Scientist: A phenylalanine sits between the paired cysteines of our target, a bacterial glutaredoxin domain-containing protein, and a nanobody is designed against that site.

The target is: MVKLNDGSEVELELFKFDSCPFCVRVLRKIQELGVEGITLRDTMREPGANAELIERGGKRQVPCLFIDGKAMYESGDINAWLQANVAG

The starting nanobody is: QWQLVESGGGLVQAGGSLRLSCTASGRIEKVEISGWYRQTAGNEREWVAFIDRYGTTYYADSVKGRFTISRDNAKNTVYLQMNSLKPEDTAVYYCARFVGSSYSPGGGHYWGQGTPVTVSS

Structure prediction before any mutation:
């Protein structure tokens, strides 16, 4: 669980692969903000992760951040959400 | 249909330098990220360095402080300056350009054919 700036707690799960440049942008933002507790899912190395992403999110596209199970695509939108909600 | 053309690869002694260039044969609209990957035989292609449309640069840990990515928009070219080269840097280097704001296997990414770099001890 990750505690948001508004005091609520959510489950954060990021689908990515290491060589994806848009994923690198999100991973860098997470590091810069010092966010801990995000579950990382590797679509290239974890068997079944890519299929799960498609099933749960509806798109074969990374990065994808699940916020309490609701998919958010697009690295720019993900980084804006992180900045607004979990900035330390 | 256009292509990315890499140049600048070759044989160099450890500790030496090379500068790779990647020129698009035509103008690609809406490029968000340009970058370099490398691949050794039997291994997955790995990212090396990216530069986004705003000029922000990203480097893999294995090359930080030794490699510098840059671009010249007037020449439609992206460069990789590789200094303090090690035998472990031996690979085929590929340039890539990514259109759009996310990765999808169905499109929006373009690749060069690769330029070999060999670093001898």

What kind of evidence is there?

Colleague: All structures and outcomes here are computed predictions, not measurements. Numbering runs sequentially along each chain, without an antibody scheme.

Scientist: What does Ser101Gln do in the binder's CDR3?

Colleague: The modelled interaction gets stronger, and this variant becomes the reference. Serine hydrogen-bonds to target Glu74 and Ser75. Glutamine rests against Glu74 and bonds to target Arg25, Ser75 and the Gly76 backbone, probably helped by its longer reach. Binder Glu32 also gains a salt bridge to Arg25.

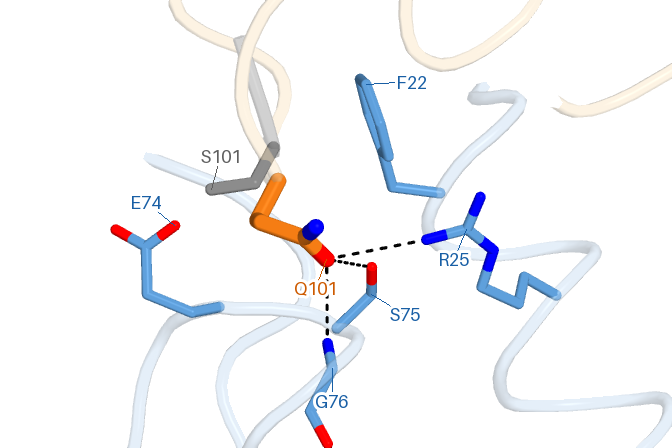
Ser101Gln near target Arg25, Glu74, Ser75 and Gly76, with the old side chain gray, the new one orange and target residues blue. Here and below, any dashes link polar atoms that lie close in one sampled model; some don't hold up in repeat predictions, and the text doesn't count them.

Scientist: And Glu32Tyr, in CDR1?

Colleague: It weakens the modelled interaction. Tyrosine still touches target Phe22 and Arg25, but has no charge for the salt bridge. Binder Gln101 also loses its side-chain hydrogen bonds to target Arg25 and Ser75.

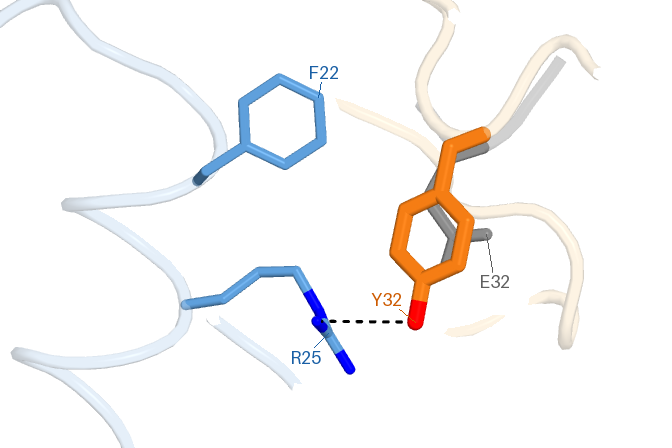
Glu32Tyr beside target Phe22 and Arg25.

Scientist: How does Ser102Ile fare in CDR3?

Colleague: The predicted interaction is weaker. Serine's hydrogen bond to target Gln61 gives way to packing against Gln61, Tyr73 and Glu74. A branched hydrocarbon may fit poorly on this largely polar patch.

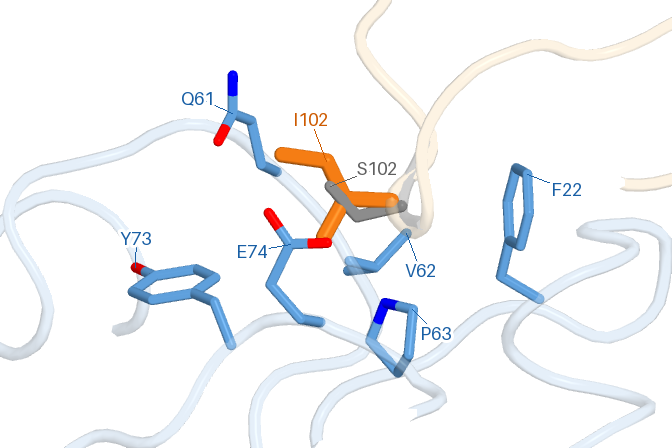
Ser102Ile with target Gln61, Tyr73 and Glu74.

Scientist: What about Ser102Gly?

Colleague: That strengthens the modelled interaction and joins Gln101 in the reference. Glycine only grazes the target, giving up serine's hydrogen bond, but binder Ser104 now bonds to target Gln61 and the Arg60 backbone. Removing the side chain may let the loop settle.

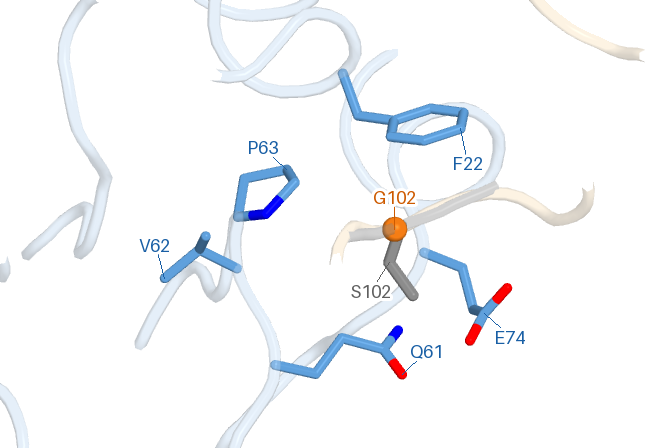
Ser102Gly with target Phe22, Gln61, Val62 and Pro63.

Scientist: And Ser104Gly, along the same loop?

Colleague: Here the modelled interaction weakens. Serine's bonds to target Arg60 and Gln61 disappear with its hydroxyl, and glycine hardly reaches either residue.

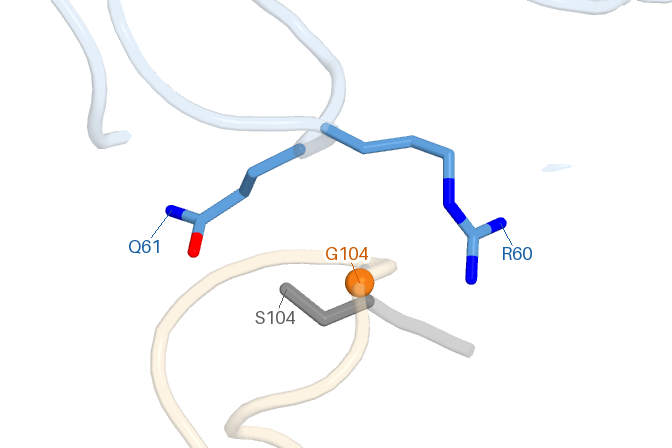
Ser104Gly beside target Arg60 and Gln61.

Scientist: What happens with Gln101Trp?

Colleague: A weaker interaction is predicted. Tryptophan still lies against target Glu74, but the bonds to Arg25, Ser75 and Gly76 are gone. Bulk apparently cannot replace an amide that both donates and accepts hydrogen bonds.

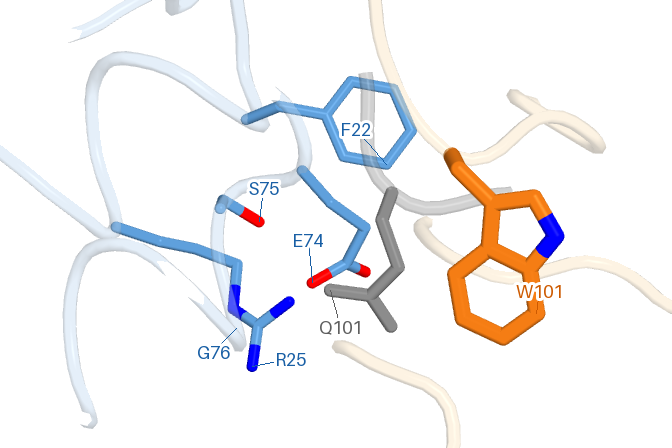
Gln101Trp near target Arg25, Glu74, Ser75 and Gly76.

Scientist: How about Tyr103Trp, also in CDR3?

Colleague: The modelled interaction is about the same, so tyrosine stays. Either ring meets target Phe17, and the backbone pairing with target Val62 persists, although binder Ser104 loses its bond to target Arg60.

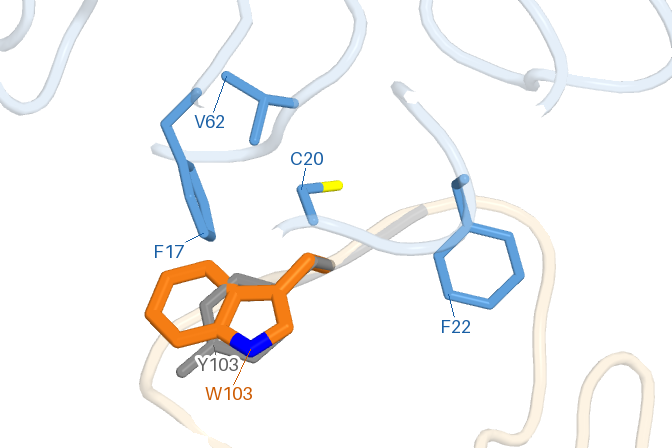
Tyr103Trp with target Phe17 and Val62.

Scientist: What does Phe50Tyr do in CDR2?

Colleague: It makes the modelled interaction weaker. The ring keeps its contacts with target Pro21 and Val24 and adds a hydrogen bond to the target's Ser19 backbone, so the contacts don't explain the decline.

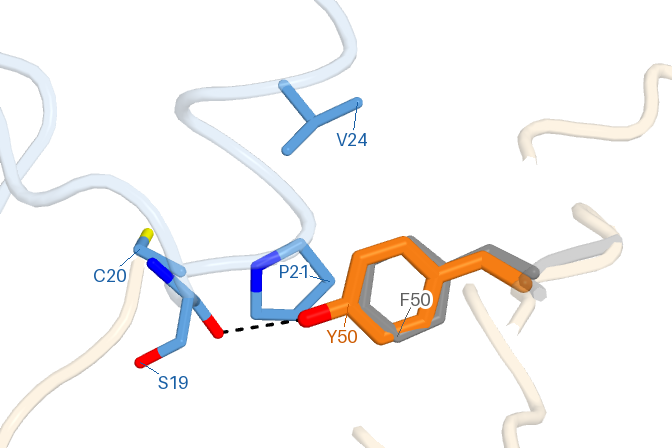
Phe50Tyr near target Ser19, Pro21 and Val24.

Scientist: And Ile33Tyr, in CDR1?

Colleague: The modelled interaction gets much weaker. Tyrosine keeps isoleucine's contacts with target Pro21 and Phe22 but loses Arg25. Binder Glu32 loses its salt bridge, Thr57 its bond to target Arg28, and Tyr58 its contact with target Val24. Such scattered losses suggest that the larger ring shifts the interface.

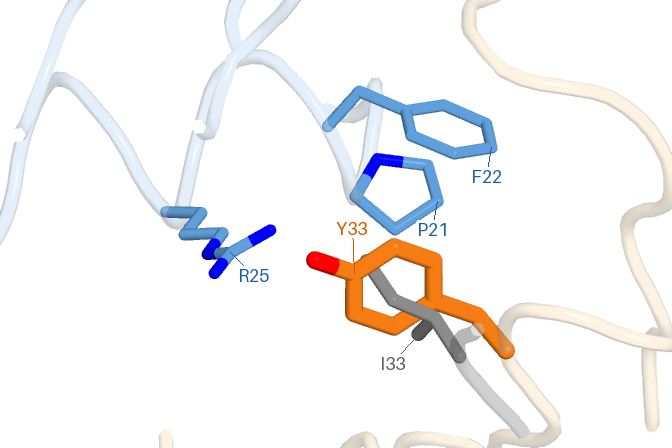
Ile33Tyr with target Pro21, Phe22 and Arg25.

Scientist: What comes of Phe98Ile, in CDR3?

Colleague: The predicted interaction is far weaker. Phenylalanine lies against target Pro21 and Phe22, whereas the isoleucine variant cannot be placed reliably on the target. The broad, flat ring may be an anchor.

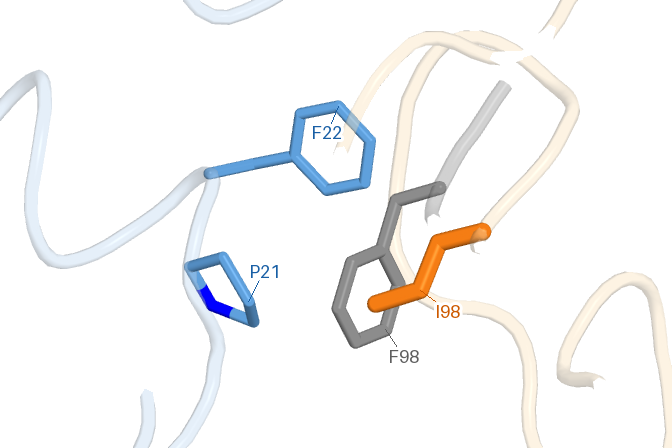
Phe98Ile with target Pro21 and Phe22.

Scientist: And the CDR2 substitution Tyr58His?

Colleague: Modelled strength hardly changes, and the reference keeps tyrosine. Histidine retains target Val24 and Arg28 but not Arg25, while the backbone bond to Arg28 passes from binder Thr57 to Tyr59. A smaller ring seems sufficient.

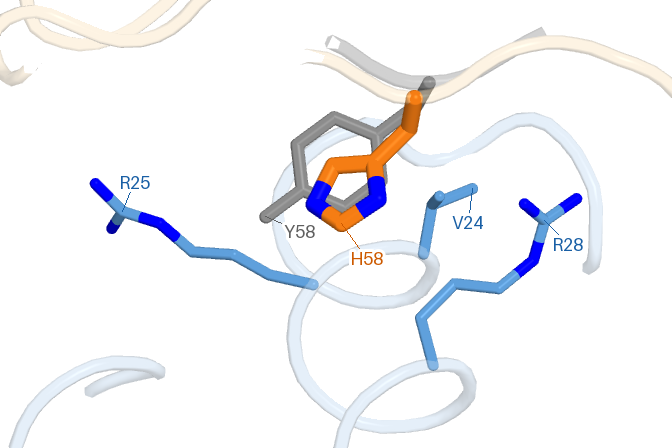
Tyr58His beside target Val24, Arg25 and Arg28.

Scientist: What about Ser104Thr?

Colleague: The modelled interaction holds level, so serine remains. Threonine leans on target Gln61 without serine's hydrogen bonds. Given the glycine result, packing may compensate for those bonds.

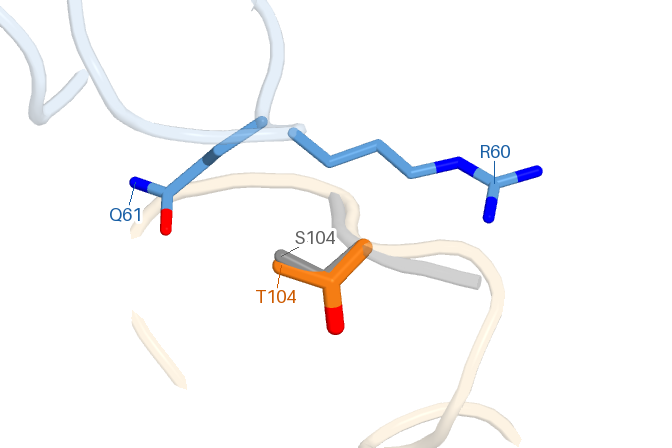
Ser104Thr near target Arg60 and Gln61.

Scientist: How does Gly102Gln compare?

Colleague: It weakens the predicted interaction. Glutamine makes fuller contact with target Gln61 than glycine does, but binder Ser104 loses its bonds to target Arg60 and Gln61, apparently a poor exchange.

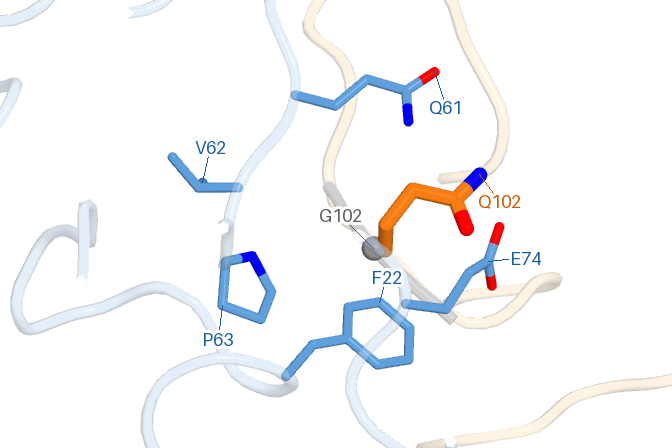
Gly102Gln with target Gln61, Val62 and Pro63.

Scientist: And Pro105Tyr, in CDR3?

Colleague: The modelled interaction comes out weaker. Tyrosine keeps proline's contact with target Arg60 and adds a backbone bond there, yet binder Ser104 loses its hydrogen bonds. Proline's rigidity may hold that neighbour in position.

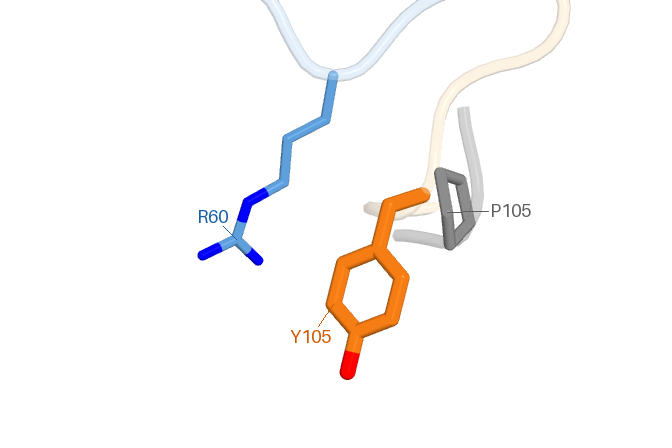
Pro105Tyr beside target Arg60.

Scientist: What does Tyr58Asp do?

Colleague: This variant has a weaker modelled interaction. Aspartate forms a salt bridge with target Arg28 but gives up Val24 and Arg25, and binder Thr57 loses its bond to Arg28. Since histidine is tolerated, a ring covering Val24 may matter more than a charge pair.

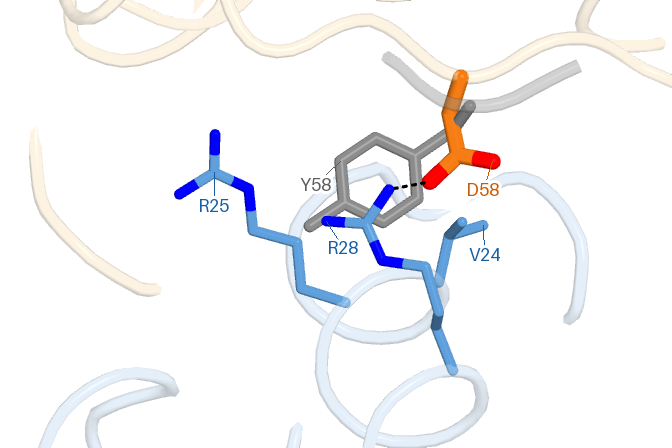
Tyr58Asp near target Val24, Arg25 and Arg28.

Scientist: What about Gly102Met?

Colleague: The predicted interaction gets weaker. Methionine reaches target Gln61, Tyr73 and Glu74, as isoleucine does, while binder Ser104 loses its bond to target Arg60. Added bulk again seems to disturb the loop.

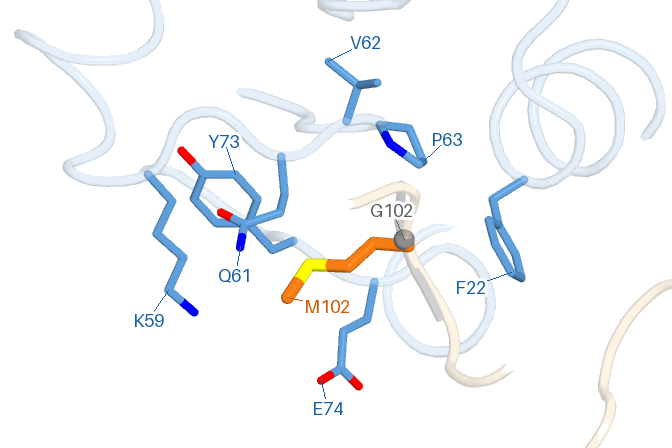
Gly102Met with target Gln61, Tyr73 and Glu74.

Scientist: And Gly102Pro?

Colleague: That weakens the modelled interaction sharply. Proline presses against target Phe17, Cys20, Phe22 and Val62, but binder Glu32 loses its salt bridge, Trp47 its contact with target Ser19, and Thr57 its bond to target Arg28. A constrained backbone here probably changes how the nanobody sits.

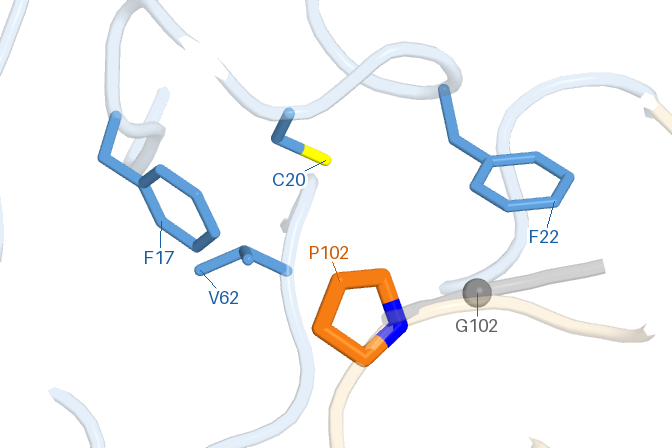
Gly102Pro, with the old binder laid onto the new pose, near target Phe17, Cys20, Phe22 and Val62.

Scientist: How does Asp52Glu fare in CDR2?

Colleague: The modelled interaction gets stronger, making this the reference. Both acids form a salt bridge with target Arg25. Binder Trp47 gains contact with target Arg28, binder Tyr59 takes over Thr57's backbone bond to it, and binder Ile33 loses touch with Arg25. The longer side chain may preserve the charge pair while allowing a better fit nearby.

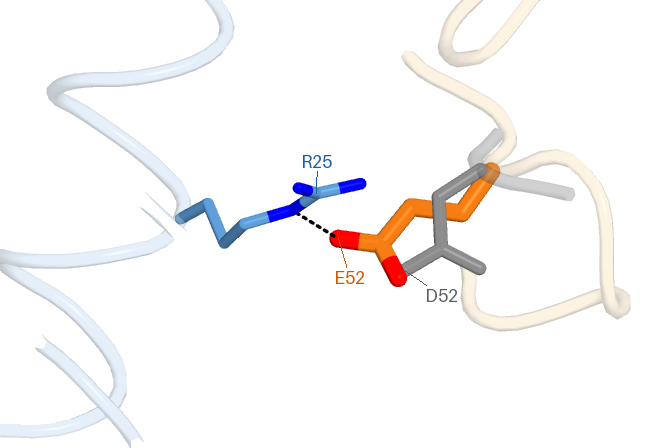
Asp52Glu beside target Arg25.

Scientist: Which design is best overall?

Colleague: The one combining Asp52Glu, Ser101Gln and Ser102Gly. Its modelled interaction is far stronger than the starting design's, and its interface is confidently predicted.

Its sequence is: QWQLVESGGGLVQAGGSLRLSCTASGRIEKVEISGWYRQTAGNEREWVAFIERYGTTYYADSVKGRFTISRDNAKNTVYLQMNSLKPEDTAVYYCARFVGQGYSPGGGHYWGQGTPVTVSS

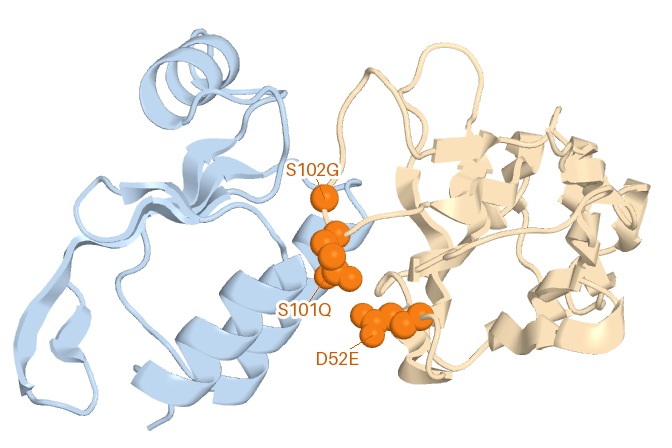
The whole final complex, with the target pale blue, the binder pale orange and side chains that differ from the start as orange spheres.

Scientist: So what does this target want from a binder?

Colleague: The predictions favor a hydrophobic cover over target Pro21, Phe22 and Val24, supplied by binder Ile33, Phe50, Phe98 and a ring at 58. Around it, they favor glutamates at binder positions 32 and 52 for target Arg25, and glutamine at 101 for hydrogen bonds around target Ser75. CDR3 does best with glycine at 102, an aromatic residue at 103, serine or threonine at 104 and proline at 105.

They argue most strongly against tyrosine at binder position 33, isoleucine at 98 and proline at 102. They also disfavor bulk at 102, tryptophan at 101, tyrosine at 50 and aspartate at 58, even where the substitution adds a contact of its own.